The binder covers a patch of strands and loops on a DUF1801 domain-containing protein from an Actinomycetes bacterium, where aromatic side chains lie among serines, glycines and lysines. It is a helical minibinder that meets this surface with its second and third helices. All structures and binding outcomes here are computed, not measured.

Target sequence: MTKAEVTAHLKKFDQPQRAALEEVRKTISAALPGCKEVIKYGIPTFMLNGEAVIGLDGFSKHNSVFPYSGSFNSRMKDELATYAKTKGSIHFDRDKPMPKGLLRKIVKERLRQMQEV

Starting binder: DRRRREAERELERLLADAGLSDDPRARSAGKDLVDDIADGSADDEDLEDALEAFLEIARDSDKPPSTNARRFKEFMRDIYRVFRR

This is the structural model for those sequences.
């Protein structure tokens, strides 16, 4: 599984959704040096040290970031207050990326969570 | 491997019941989960994470129904128990 497969997966989306997803992908990748991008559980996933850190995908009415944790969203309750969420996902507008600052905080907090083992 | 074949057959039945047999994201998600459970790499959190991905895929498909979310969860737990007990 490679970056090429994630790129091919994202090419299935029309603009401007594809650009929004690619911008989020770029921001997450930059925040996770050394990560590998794969398709896992049917979605683009950033792997680090053999573990799933963050997933990202597009849908017909929204996009989603997947923290791969049912308890992650409560760790950032204030920062995510305006975003629709499920237990395991954070939804954002299909046509524009999440802010880069928020994405960096999400990645940092996810890494912190993973270190708490 | 008899347990893997059983798990794969149960996955096909569940996908057919949910109207997702032709959904490549749902099929990929299910196959990855069966593989992870069969090789011992999935735990309860991995199962819940895979289920959350399944639920988002299912809601997006315009296929009914949300009731299949419970069936997916029960199926995932049953397969997990088969390989972990």

## Round 1: D60N

Binder D60, in helix 3, rests against target F59 and S60 and hydrogen-bonds to the serine's side chain and backbone. Can neutral asparagine do the same job?

Prediction: D60N is expected to reduce affinity. No reliable binding pose emerges, perhaps because an amide accepts hydrogen bonds less strongly than a carboxylate.

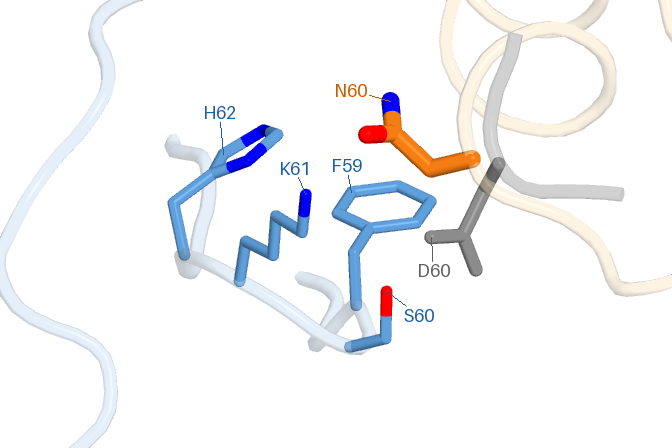
D60N beside target F59, S60, K61 and H62, with the old side chain gray, the new one orange and target residues blue. Here and below, any dashes link polar atoms that lie close in one sampled model; only those that persist from model to model count as bonds in the text.

## Round 2: L33F

Binder L33, in helix 2, lies against target Y41. What happens if phenylalanine offers that tyrosine another ring?

Prediction: The substitution is expected to reduce affinity. The complex is not modelled with confidence; the rigid ring may be too bulky here.

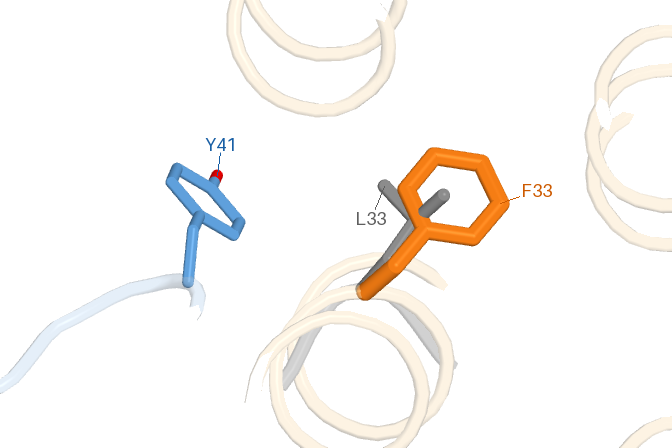
L33F beside target Y41.

## Round 3: I57M

Binder I57, in helix 3, only grazes target Y41 and F59. How does a longer, more flexible methionine fare?

Prediction: Affinity is expected to fall, and the pose is uncertain. Such faint original contacts do not explain the loss.

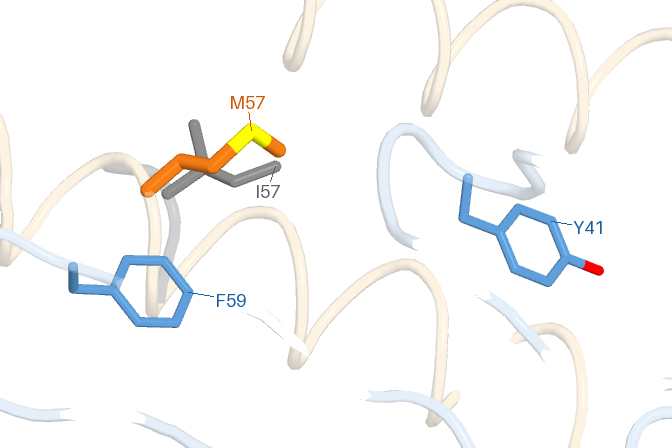
I57M with target Y41 and F59.

## Round 4: E52H

Binder E52, in helix 3, sits against target G88. Does histidine suit this loop?

Prediction: E52H is expected to reduce affinity. No dependable pose is found. The neighboring target K87 may favor an acidic residue, although E52 shows no salt bridge to it.

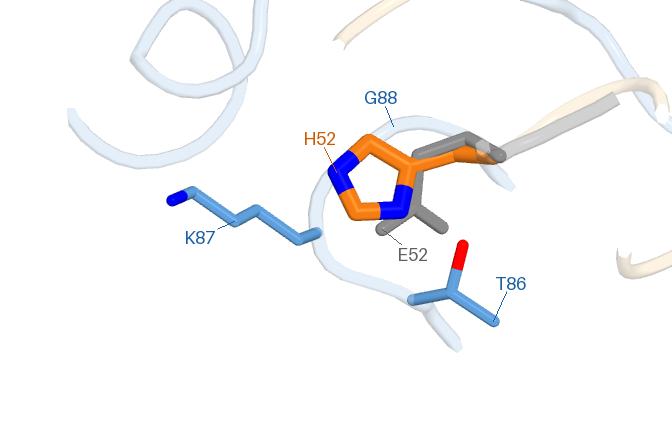
E52H near target T86, K87 and G88.

## Round 5: S28T

Binder S28, in helix 2, brushes target I39 and G42. What does threonine's extra methyl group do?

Prediction: It is expected to enhance affinity. T28 settles against G42, plausibly using the room beside a glycine. Elsewhere, binder E48 gains a salt bridge to target K87, while binder D49 and D60 lose backbone hydrogen bonds and D60 leaves target F59. S28T is carried forward.

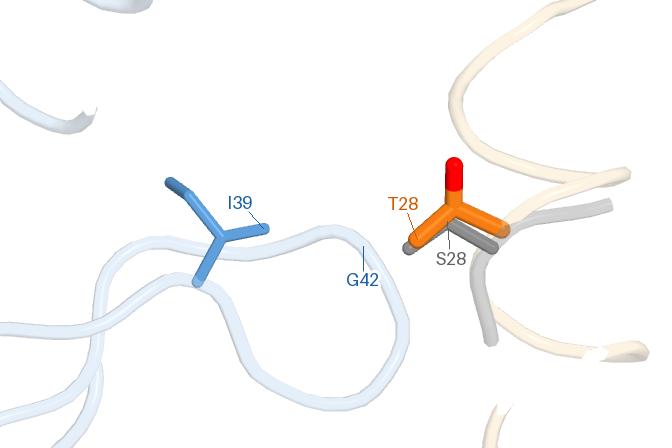
S28T with target I39 and G42.

## Round 6: D32A and F54L

Binder D32, in helix 2, leans on target Y41 and hydrogen-bonds to its backbone. Binder F54, in helix 3, has no lasting target contact. What if both shrink?

Prediction: The pair is expected to reduce affinity greatly, leaving no trustworthy pose. This round alone cannot separate their effects.

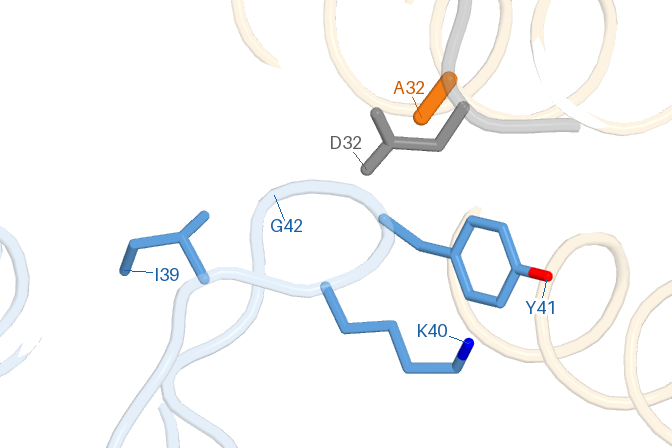
D32A near target I39, K40, Y41 and G42.

## Round 7: D32A

What happens when binder D32, with its contacts to target Y41, becomes alanine while binder F54 stays?

Prediction: D32A alone is expected to reduce affinity sharply, again without a reliable pose. Alanine's side chain cannot hydrogen-bond, which probably costs an anchor on the Y41 loop. This could account for round 6, leaving the effect of F54L unknown.

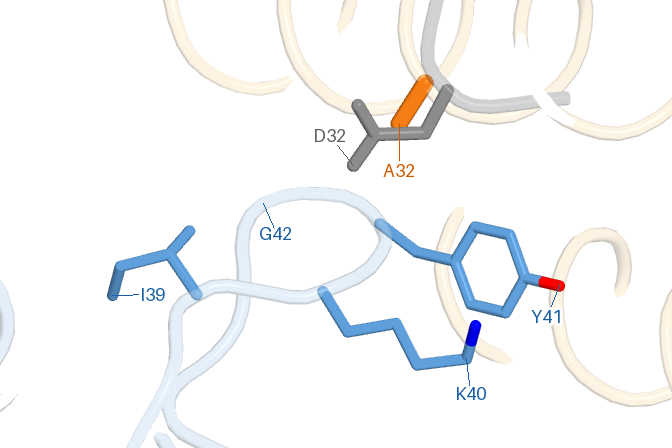
D32A alone, with target I39, K40, Y41 and G42.

## Round 8: R25E

Binder R25, in helix 2, forms a salt bridge with target D57, hydrogen-bonds to the G58 backbone and touches H9, G42 and F59. What does reversing its charge do?

Prediction: A large reduction in affinity is expected. The pose becomes uncertain, likely because glutamate cannot replace arginine's bonds and may repel D57.

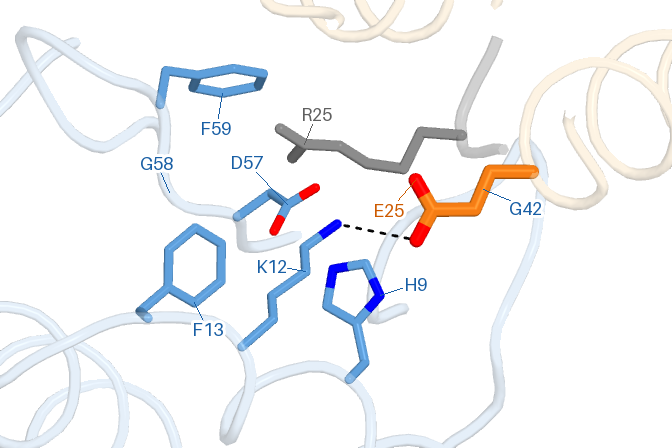
R25E among target H9, K12, F13, G42, D57, G58 and F59.

## Round 9: A29V

Binder A29, in helix 2, touches target Y41. How does a branched valine fit?

Prediction: A29V is expected to enhance affinity. Valine keeps the contact, perhaps offering the ring more nonpolar surface. Binder D46 now meets Y41 and forms a salt bridge with target K40, which binder D49 also touches. The T28 contact, D32's backbone bond and the E48 salt bridge drop out. A29V joins the best design so far.

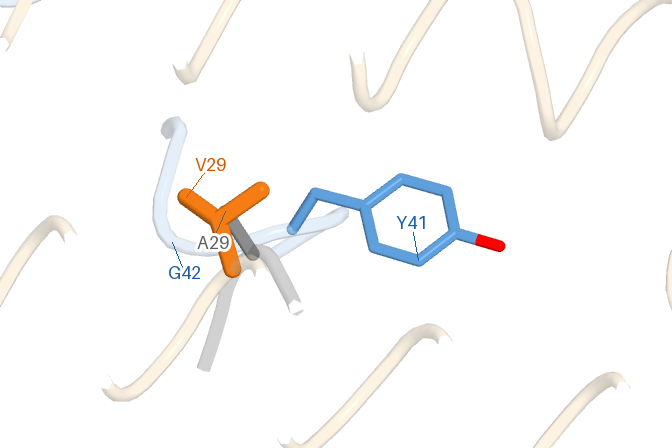
A29V with target Y41 and G42.

## Round 10: D60N

In the current design, binder D60 touches target F59 and S60 and bonds to the serine's side chain and backbone. How does asparagine fare alongside T28 and V29?

Prediction: It is expected to reduce affinity substantially. No convincing pose forms, again suggesting that the charge matters.

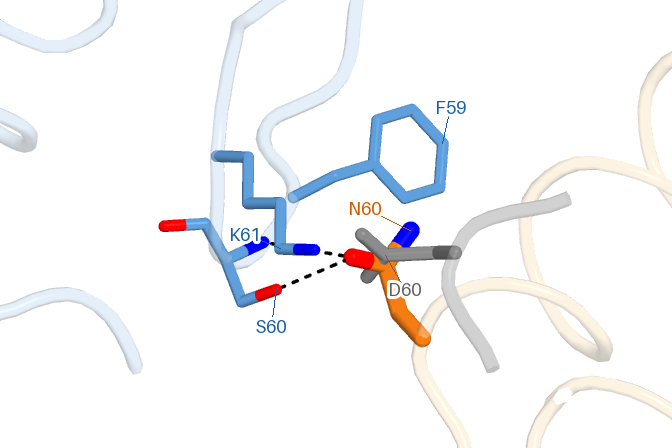
D60N near target F59, S60 and K61.

## Round 11: A53I

Binder A53, in helix 3, contacts target I43 on a strand. What follows from putting the larger isoleucine there?

Prediction: Enhanced affinity is expected. I53 reaches target Y41, I43, F66 and Y68, apparently filling a hydrophobic hollow that alanine left open. The E48 salt bridge returns, while binder V29 and D46 leave Y41 and binder D49 leaves target K40. A53I is kept.

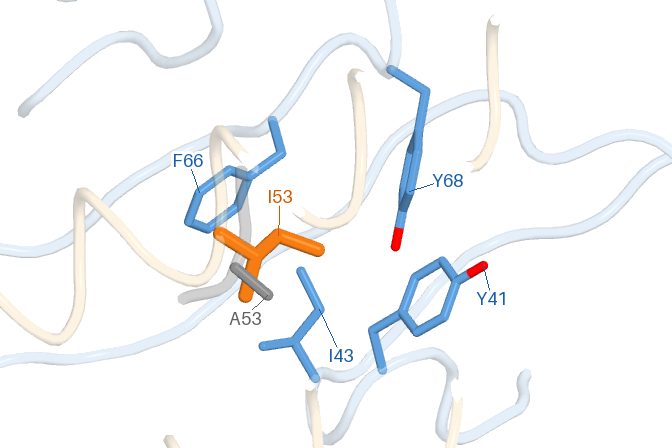
A53I among target Y41, I43, F66 and Y68.

## Round 12: A42I

Binder A42 sits in a loop, with no persistent target contact. What does isoleucine do here?

Prediction: A42I is expected to reduce affinity. I42 only skims target Y41. Binder D49 gains contact with target S69 and a bond to the G70 backbone, but the E48 salt bridge goes. The added bulk may shift the binder while burying little surface.

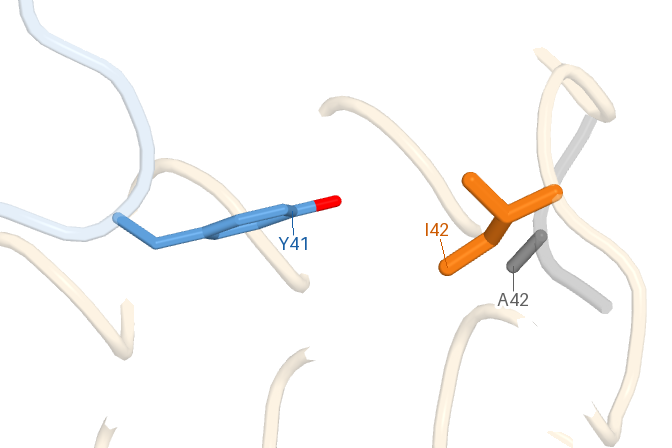
A42I near target Y41, with the old binder laid onto the new pose.

## Round 13: R25M

In the best design so far, binder R25 makes only glancing contact with target F59. Can uncharged methionine stand in?

Prediction: R25M is expected to reduce affinity greatly. M25 finds no stable contact, but losing so faint a touch hardly explains the result. As with R25E, the positive charge is gone, so attraction to target D57 may matter even without a steady salt bridge.

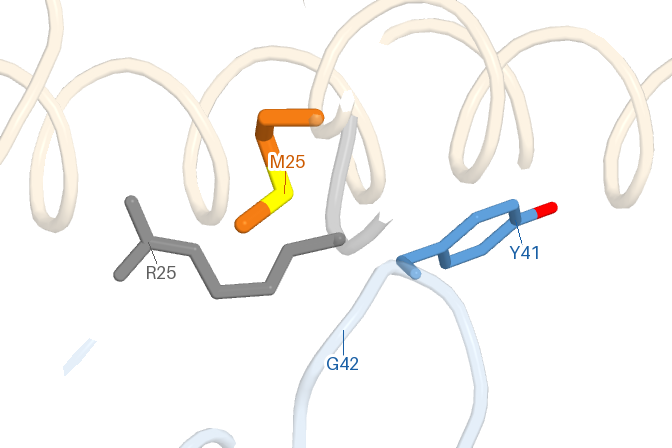
R25M with target Y41 and G42, the old binder laid onto the new pose.

## Round 14: L33I and R84T

Binder L33 rests on target Y41, while binder R84, in helix 4, has no regular target contact. What do isoleucine and threonine do together?

Prediction: Together they are expected to enhance affinity. I33 still meets Y41 and T84 stays off the interface, so the contacts give no clear reason, and neither substitution can be credited alone. Both are carried forward.

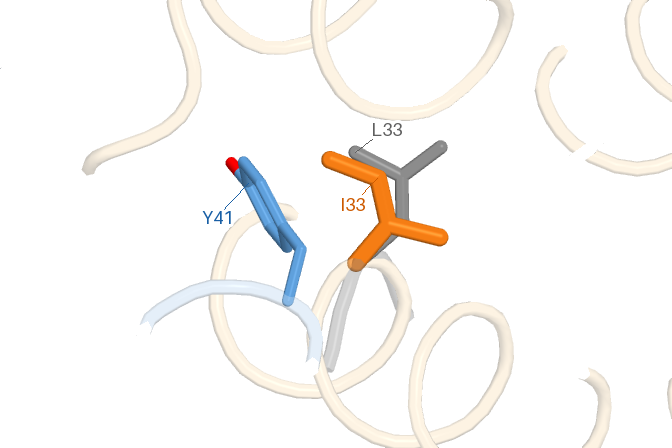
L33I beside target Y41.

## Round 15: R13A and D60N

Binder R13, in helix 1, makes no sustained target contact; binder D60 touches target F59 and bonds to S60. What if both lose their charge?

Prediction: Affinity is expected to drop steeply. A13 stays off the interface, and N60 merely brushes S60. Binder R25 re-engages target D57, G58 and F59, apparently without compensating. The lost hydrogen bonds are a plausible cause, though this pair cannot establish that.

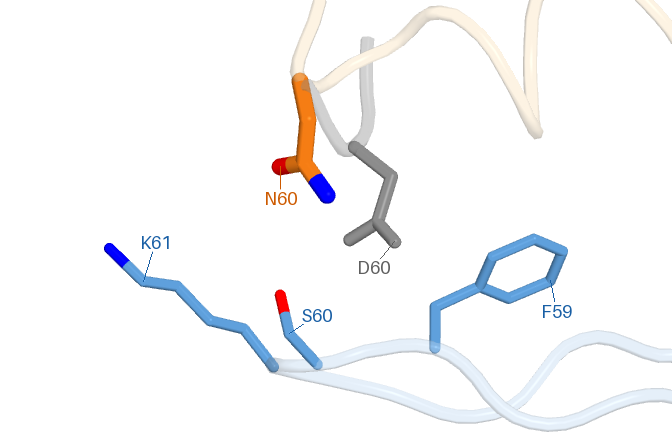
D60N with target F59, S60 and K61.

## Round 16: D60N

With binder R13 left in place, what does asparagine do to binder D60's contacts with target F59 and S60?

Prediction: D60N by itself is expected to reduce affinity greatly. N60 still touches F59 but forms neither hydrogen bond to S60. Binder R25 pairs with target D57 and binder T28 meets target G42, yet these gains seem insufficient. Every test of asparagine here points toward a need for the carboxylate.

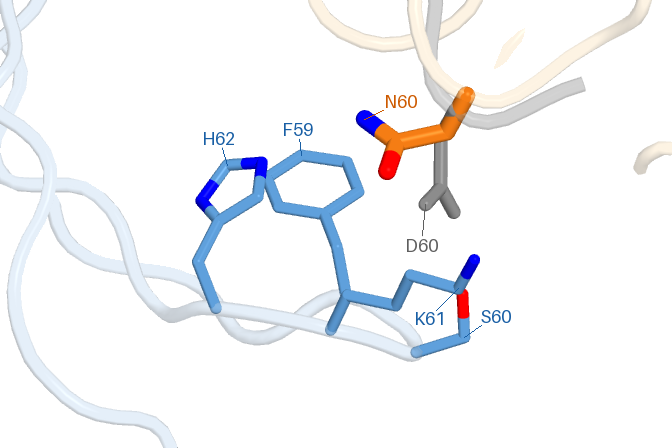
D60N beside target F59, S60, K61 and H62.

## What the predictions favor

The best design comes from round 14 and carries S28T, A29V, L33I, A53I and R84T. It has a confidently modelled interface and is expected to bind far more strongly than the start.

Final binder: DRRRREAERELERLLADAGLSDDPRARTVGKDIVDDIADGSADDEDLEDALEIFLEIARDSDKPPSTNARRFKEFMRDIYRVFTR

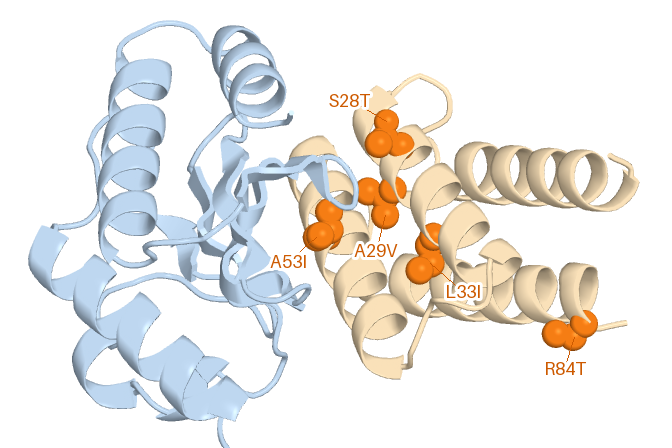
The final complex, with the target pale blue, the binder pale orange and side chains that differ from the start as orange spheres.

The predictions favor nonpolar side chains around target Y41: binder I33, A50 and especially I53, which also reaches target I43, F66 and Y68. Small branched residues suit binder positions 28 and 29, although neither keeps a steady contact in the final model.

Acidic residues surround this center. Binder D32 bonds to the backbone of target Y41, and binder D60 to target S60; both resist the replacements tried. Binder D36 bonds to Y41, E48 pairs with target K87, and E56 bonds to target S64, S89 and H91 while lying against F59 and F66, though these three binder positions are untested.

The predictions also favor keeping binder R25, despite its intermittent contacts. On the binder, they argue against glutamate or methionine at 25, alanine at 32, phenylalanine at 33, isoleucine at 42, histidine at 52, methionine at 57 and asparagine at 60.